The target was an HMA domain-containing protein from Marchantiales.

Target sequence: MARMTMHVLTRKASRSKSRLSPLSPKRIELKVPMCCEGCEENVRGELTLLEGVKEIDIDVTTQKVIVLSHYDVHLEPCVVLNAVKKVKHRAELWRN

Starting minibinder sequence: SPAMRRLTEKFAALYEEQDALARAGKMDKADALRRMRELLEELKRIDPELGRQLTTRFDVMPEEGPPSPEHIAAVIRTMVKILRRQ

Predicted starting complex, target first:
Amino acid sequence: MARMTMHVLTRKASRSKSRLSPLSPKRIELKVPMCCEGCEENVRGELTLLEGVKEIDIDVTTQKVIVLSHYDVHLEPCVVLNAVKKVKHRAELWRN
Amino acid sequence: SPAMRRLTEKFAALYEEQDALARAGKMDKADALRRMRELLEELKRIDPELGRQLTTRFDVMPEEGPPSPEHIAAVIRTMVKILRRQ
């Protein structure tokens, strides 16, 4: 019984220095239907509410949105996509 | 192509006219949208794929309520930017 709790604590103690965490900023690319700069402003507004966003680049002509996370934050692509879907439900991850 | 350049300038002229009307509070929104759609039909004849893509892109943009004159002008401006990048 007590030995299982020791193992769990060891995993929590390594969390702050974990080799499992990304060490570099994450680049997340989306395709977002946008008709003009007004659409860009709405999309940017939702993205600025996310925790850990360092930079937002939006190009309305190509409909591409690029989000860079801060170095020490793990920002999942699905979180970014879902935030944009609040104003643009047809948004999707960028396809190569 | 010369036809595409001429058409792009028609879109640009439409933008300039409608932007001025919007700033003056004088835009007839139905007329502005009709003229935009007419240029999109011309585009479909010159470049059918691009014409269909732009028509679809701007017909299915779900927005709250009727668009403002400023929004309409901004949409035309975005079309000009797209065409000039071709």
């Amino acid at each position: 019984m007590a030995r299982m709790t020791m193992h769990v604590l060891t995993r929590k103690a390594s969390r702050s220095k974990s080799r499992l965490s990304p060490l570099s900023p994450k680049r997340i690319e989306l395709k977002v239907p946008m008709c003009c700069e007004g659409c860009e402003e709405n999309v940017r507004g939702e993205l600025t509410l996310l925790e850990g966003v360092k930079e937002i680049d939006i190009d309305v002509t190509t409909q591409k949105v690029i989000v860079l996370s801060h170095y020490d934050v793990h920002l999942e692509p699905c979180v970014v996509l879902n935030a944009v879907k609040k104003v643009k439900h047809r948004a999707e991850l960028w396809r190569n | 192509s010369p036809a595409m350049r001429r058409l792009t300038e028609k879109f640009a002229a439409l933008y300039e006219e409608q932007d001025a009307l919007a700033r003056a509070g004088k835009m007839d929104k139905a007329d502005a949208l009709r003229r935009m759609r007419e240029l999109l039909e011309e585009l479909k004849r010159i470049d059918p794929e691009l014409g269909r893509q732009l028509t679809t892109r701007f017909d299915v943009m779900p927005e709250e309520g009727p668009p403002s004159p400023e929004h309409i002008a901004a949409v035309i401006r975005t079309m000009v930017k797209i065409l000039r990048r071709q």

All structures and binding outcomes described here were computational predictions, and none was measured.

The first round combined T78L and I82N in the binder's fourth helix and came out behind the starting design in the prediction. Thr78 had hydrogen-bonded to the backbone of target Cys35 and rested against target Val60, while Ile82 had lain against target Thr61. The variant could not be placed reliably on the target. Leucine lacks threonine's hydroxyl, and asparagine makes a nonpolar contact polar, so either mutation could have been responsible.

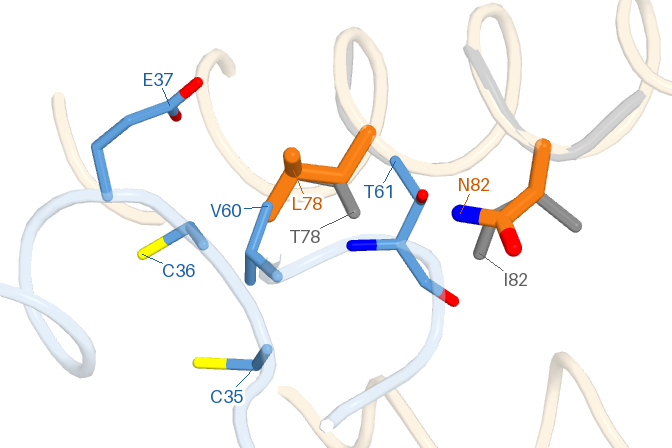
T78L and I82N are laid onto the starting pose near target Cys35, Val60 and Thr61, with old side chains gray, new ones orange and target residues blue. Dashes in these pictures mark polar contacts in a single prediction; the text counts only contacts that most of the models share.

T56R, in helix 3, scored about level with the starting design, which remained the incumbent. Neither threonine nor arginine made a lasting contact with the target from this position. Elsewhere, binder Lys81 stopped leaning on target Thr61, with no evident net cost.

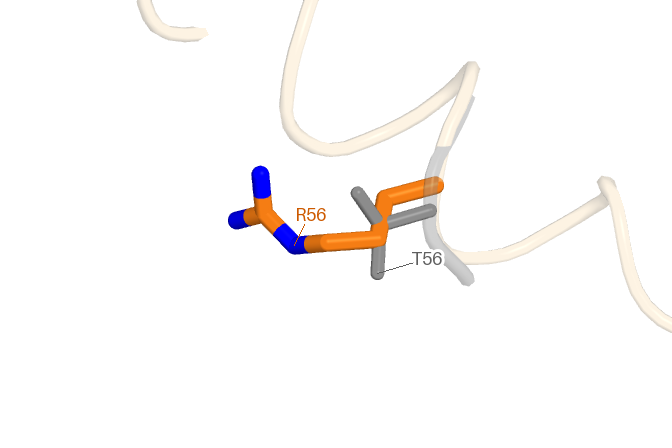
T56R is shown with no target residue near enough to draw.

Round three tried V60I, also in helix 3, and the mutation was predicted to be harmless but no improvement. Binder Val60 had no consistent target partner, and the slightly larger isoleucine only grazed target Arg90. Binder Lys81 again lost its contact with target Thr61. The starting design was kept.

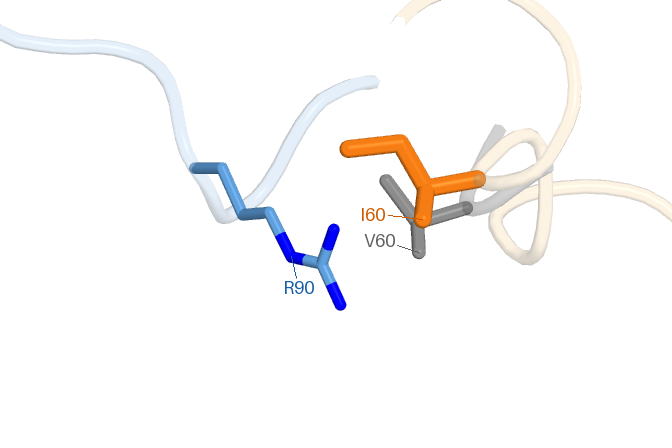
V60I is shown beside target Arg90.

R57M in helix 3 and H71K in helix 4 together gave a better predicted binder, which became the incumbent. Arg57 had hydrogen-bonded to the backbone of target Met34, Val60 and Thr61 and lain against target Gln63. Met57 gave up those contacts and settled on target Cys35, a suitable partner for a flexible, nonpolar side chain. His71 had brushed target Cys35 and Cys36, and Lys71 brushed only Cys35.

The binder also shifted, bringing its Val60 against target Pro33 and Arg90 and its Glu63 into a salt bridge with that arginine. This new seating may have outweighed the lost hydrogen bonds, although neither mutation was tested alone.

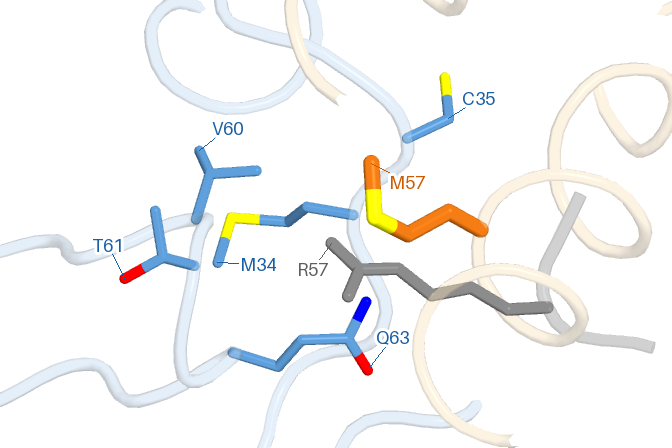
R57M is shown with target Met34, Cys35, Val60, Thr61 and Gln63.

The next pair, M57V and R77P, was inferior to the new incumbent by the score. Met57 had covered target Cys35, Arg77 had by then only a faint contact with target Glu37, and the variant had no dependable binding geometry. Valine may have been too short to stand in for methionine, or proline, which lacks a backbone amide hydrogen, may have disturbed helix 4.

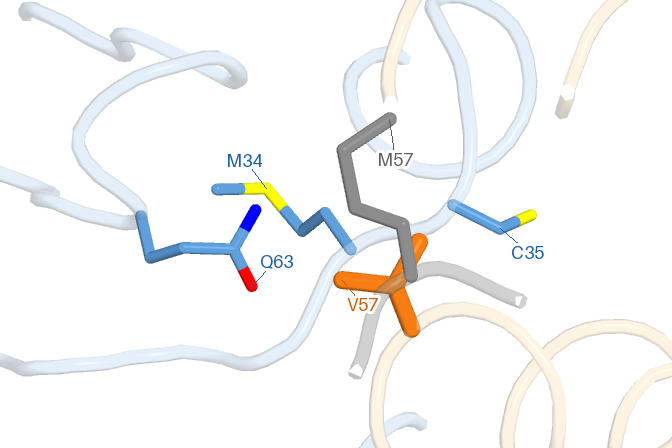
M57V is shown near target Met34, Cys35 and Gln63.

With Q53L and V60Y, both in helix 3, the design was expected to be a weaker binder. Gln53 had only skimmed target Thr61, but binder Val60 had nestled among target Pro33, Cys35 and Arg90. A tyrosine ring may have been too bulky for that space. The variant's placement was too uncertain to confirm this, and a cost from Leu53 could not be excluded.

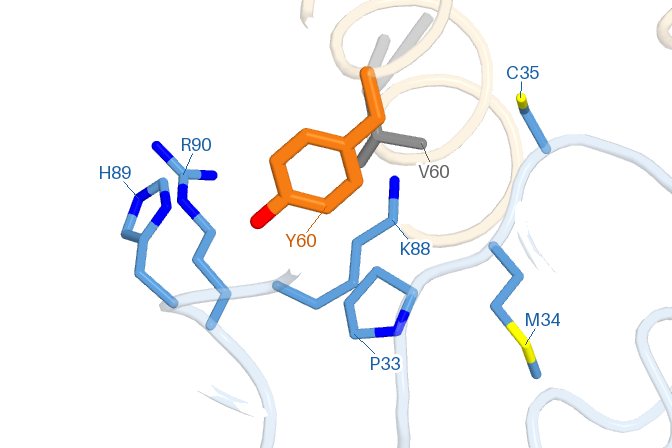
V60Y is shown among target Pro33, Met34, Cys35, Lys88, His89 and Arg90.

Round seven introduced M57W, E63Y and R77Y and came out far behind in the prediction. The three aromatic residues replaced the methionine on target Cys35, the glutamate paired with target Arg90 and the arginine near target Glu37. No trustworthy complex emerged. Crowding by the rigid tryptophan and the loss of complementary charges were both plausible causes, and the round could not separate them.

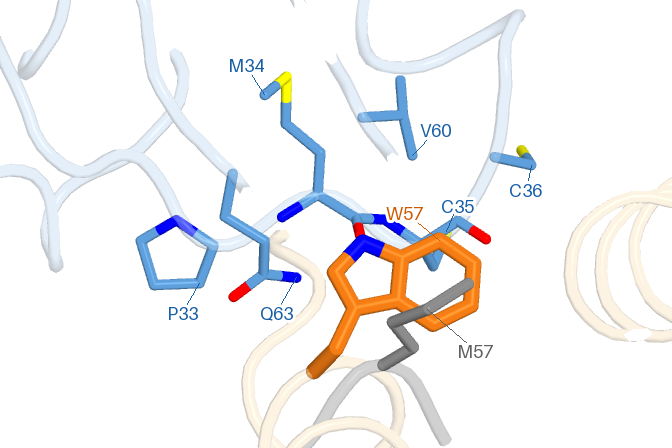
M57W is laid onto the incumbent's pose near target Met34, Cys35, Val60 and Gln63.

T56R and V60I returned together in round eight, were predicted to be helpful and were carried forward. Binder Val60 had contacted target Pro33, Cys35 and Arg90, whereas Ile60 lay across target Pro33, Met34, Cys35 and Gln63. Thr56 had rested on target Pro33, and Arg56 merely brushed target Thr61. Elsewhere, binder Met57 gained target Val60 and binder Lys81 settled against target Glu37, while binder Val75 lost its contact with target Cys36.

The contacts suggested that isoleucine's extra carbon filled this largely nonpolar patch better. Each mutation had been neutral alone on the starting design, so the benefit probably depended on the shifted pose, on their combination, or on both.

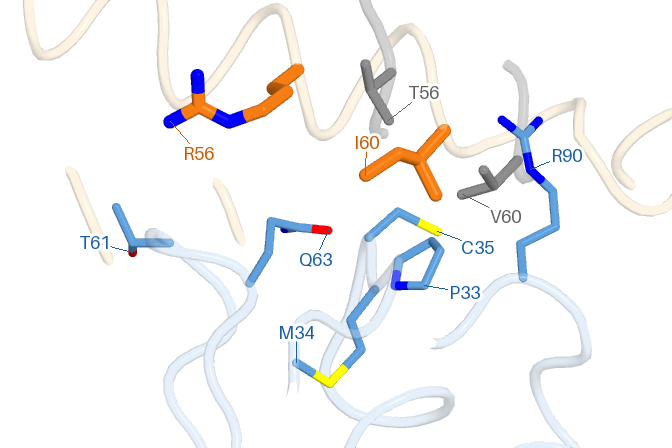
V60I and T56R are shown with target Pro33, Met34, Cys35, Thr61, Gln63 and Arg90.

E64T, K71L and I82H made a far poorer predicted binder. Glu64, in helix 3, had formed a salt bridge with target Lys88, which a neutral threonine could not replace. Lys71 and Ile82 had been in only marginal contact with target Cys35 and Thr61, respectively. The lost charge pair was therefore the most obvious suspect, though the variant gave no reliable pose in which to check.

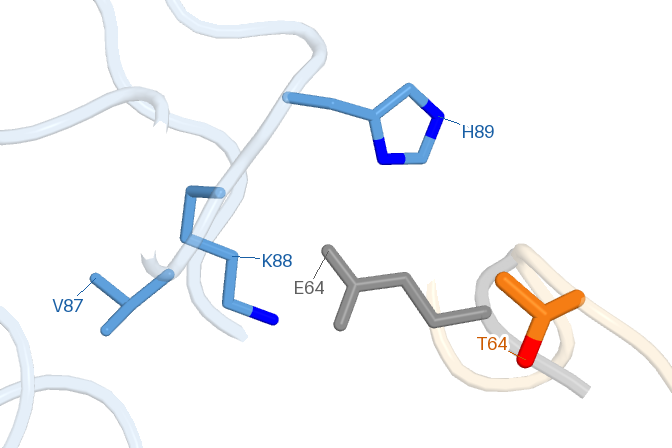
E64T is shown beside target Val87, Lys88 and His89.

Round ten paired M61I with E64W and also fell far behind the incumbent by the score, leaving the binder's position unresolved. Tryptophan removed the same salt bridge to target Lys88, while a branched isoleucine replaced a methionine that had just reached target Cys35. A second large loss strengthened the case for an acid at binder position 64, but Glu64 was never mutated alone.

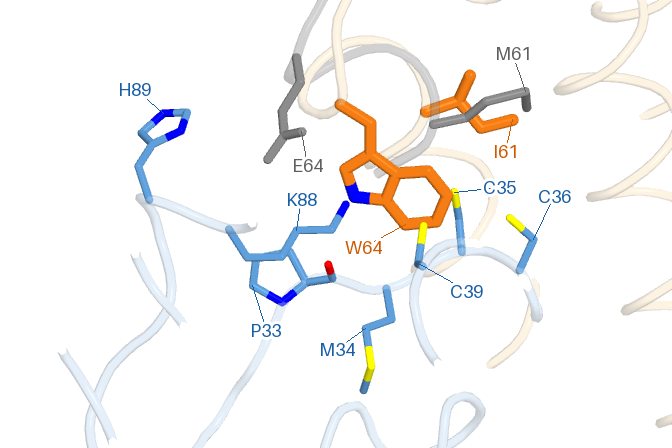
E64W and M61I are laid onto the incumbent's pose near target Cys35, Cys36, Cys39 and Lys88.

The combination of E63I and K71R was predicted to be harmful. Glu63 had been only loosely in touch with target Pro33 and Arg90, and Ile63 sat against Arg90. Arg71 pressed more closely on target Cys35 than lysine had, and binder Arg56 gained a contact with target Gln63. These closer contacts did not explain the result, although removing a negative charge near the target's Lys88 and Arg90 may have mattered.

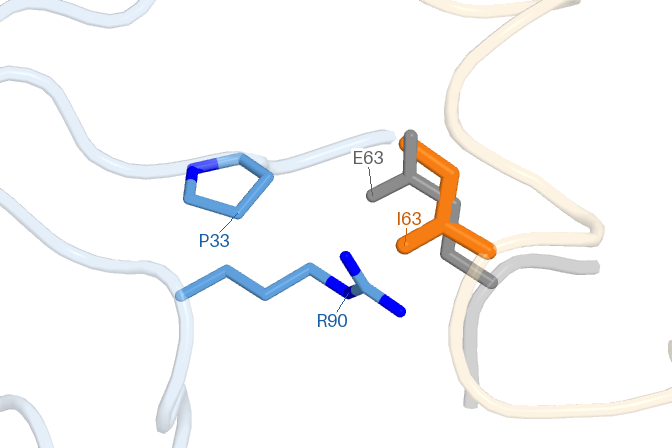
E63I is shown with target Pro33 and Arg90.

After M57K and I82Q, the design was expected to be a much weaker binder. Met57 had lain against target Cys35 and Val60, and Ile82 had lightly touched target Thr61. The new side chains could not be located with confidence. Lysine has roughly methionine's reach but would bring a charge into a nonpolar contact. The starting Arg57 had been charged too, but it had found backbone partners in a different pose.

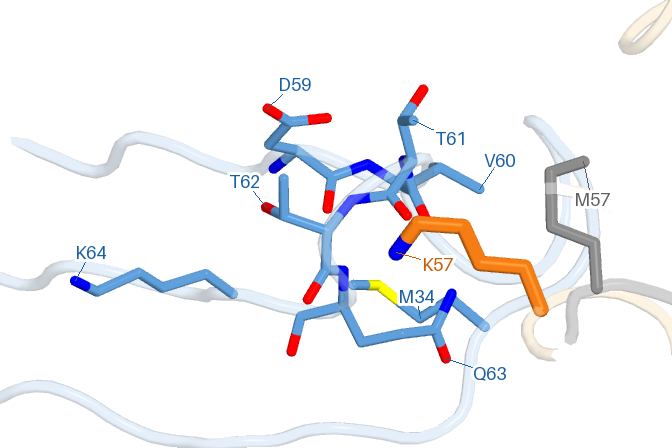
M57K is laid onto the incumbent's pose near target Met34, Val60, Thr61 and Gln63.

V75N, the only mutation in round thirteen, was far inferior by the score. Val75 had met target Cys35 from helix 4, and with asparagine there the prediction found no convincing arrangement. Asparagine is similar in size, but its amide needs hydrogen-bond partners once shielded from water. The loss belonged to this mutation alone and suggested that the position needed a nonpolar side chain.

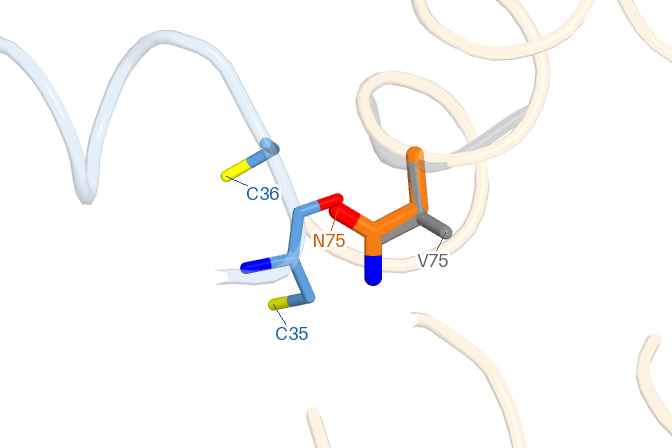
V75N is laid onto the incumbent's pose beside target Cys35 and Cys36.

Another single mutation, M57G, was predicted to be very harmful. It deleted the side chain that had spanned target Cys35 and Val60, and the binder no longer had a well-defined place on the target. This was the cleanest evidence that Met57 mattered, though glycine may have loosened helix 3 as well as leaving a gap at the interface.

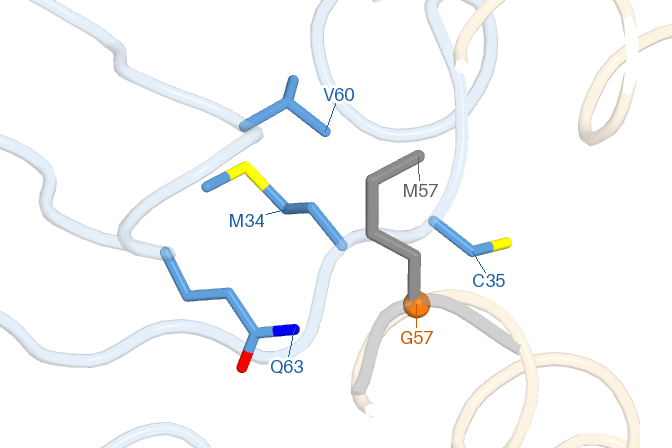
M57G is shown with target Met34, Cys35, Val60 and Gln63.

Round fifteen brought L21A in helix 1 together with A73V and A74M in helix 4, came out ahead in the prediction and supplied the next incumbent. Positions 21 and 73 had no persistent target contact before or after. Ala74 had scarcely reached target Cys36, whereas the longer Met74 lay against it. That made A74M the likeliest contributor, although it was not isolated. Binder Arg56 also gained target Gln63, while binder Ile60 lost target Met34.

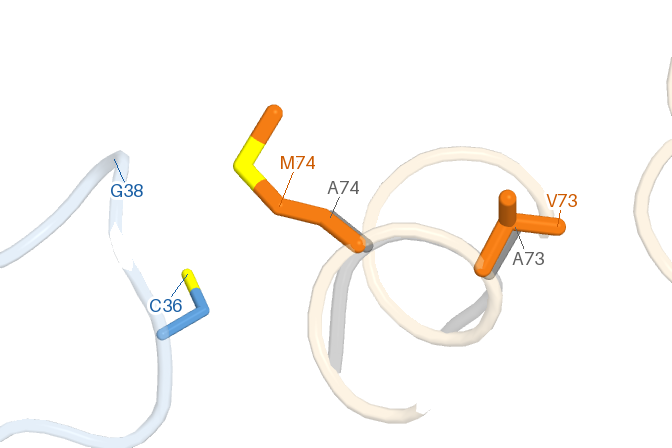
A74M and A73V are shown with target Cys36 and Gly38.

P62L, in helix 3, was superior by the score and was kept. Neither proline nor leucine held a steady contact with the target, so direct contacts did not account for the gain. Nearby, binder Ile60 recovered target Met34 and binder Arg56 let go of target Gln63. Removing proline's backbone constraint may have let the helix present its other side chains more favorably.

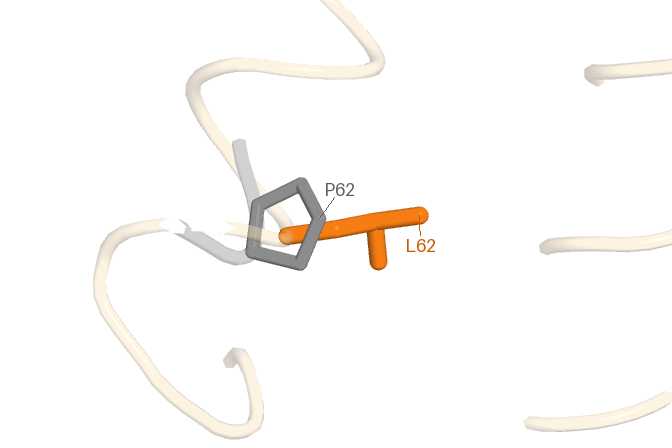
P62L is shown with no target residue close enough to draw.

The design from round sixteen was the best overall and a far better predicted binder than the start, with a confidently modelled interface. It carried L21A, T56R, R57M, V60I, P62L, H71K, A73V and A74M.

Final sequence: SPAMRRLTEKFAALYEEQDAAARAGKMDKADALRRMRELLEELKRIDPELGRQLTRMFDIMLEEGPPSPEKIVMVIRTMVKILRRQ

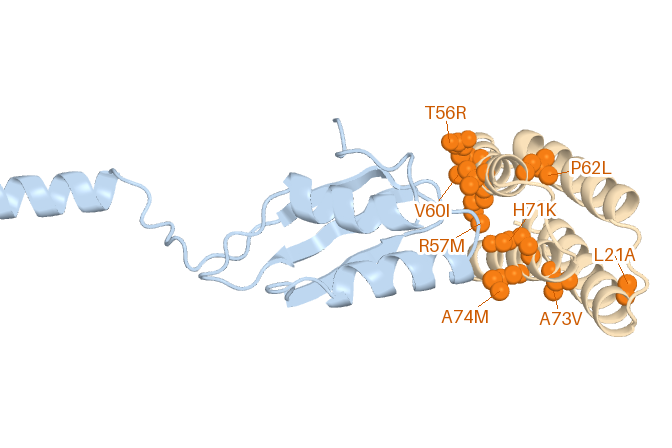
The whole final complex is shown with the target pale blue, the binder pale orange and the side chains that differ from the start as orange spheres.

The predictions favored a nonpolar face on binder helices 3 and 4, fitted around the target's stretch from Pro33 to Cys36. It called for a long, flexible Met57 against target Cys35 and Val60, a medium-sized Ile60 across target Pro33, Met34 and Cys35, and a compact Val75 on target Cys35. Binder Met61 and Met74 completed the cover of target Cys35 and Cys36, respectively. Single mutations supported Met57 and Val75 most directly, along with leucine over proline at the noncontacting position 62.

Around that face, the favored design placed complementary charges: binder Glu63 and Glu64 opposite target Arg90 and Lys88, and binder Arg77 and Lys81 opposite target Glu37. Binder Thr78 rested on target Cys36 and hydrogen-bonded to the backbone of target Glu37, while binder Gln53 and Ile82 met target Thr61.

The clearest things to avoid in the binder were glycine at 57 and asparagine at 75. With less certainty, because they came with other mutations, the predictions also disfavored valine, tryptophan or lysine at 57, tyrosine at 60, loss of the acid at 63 or 64, proline or tyrosine at 77, leucine at 78 and polar residues at 82.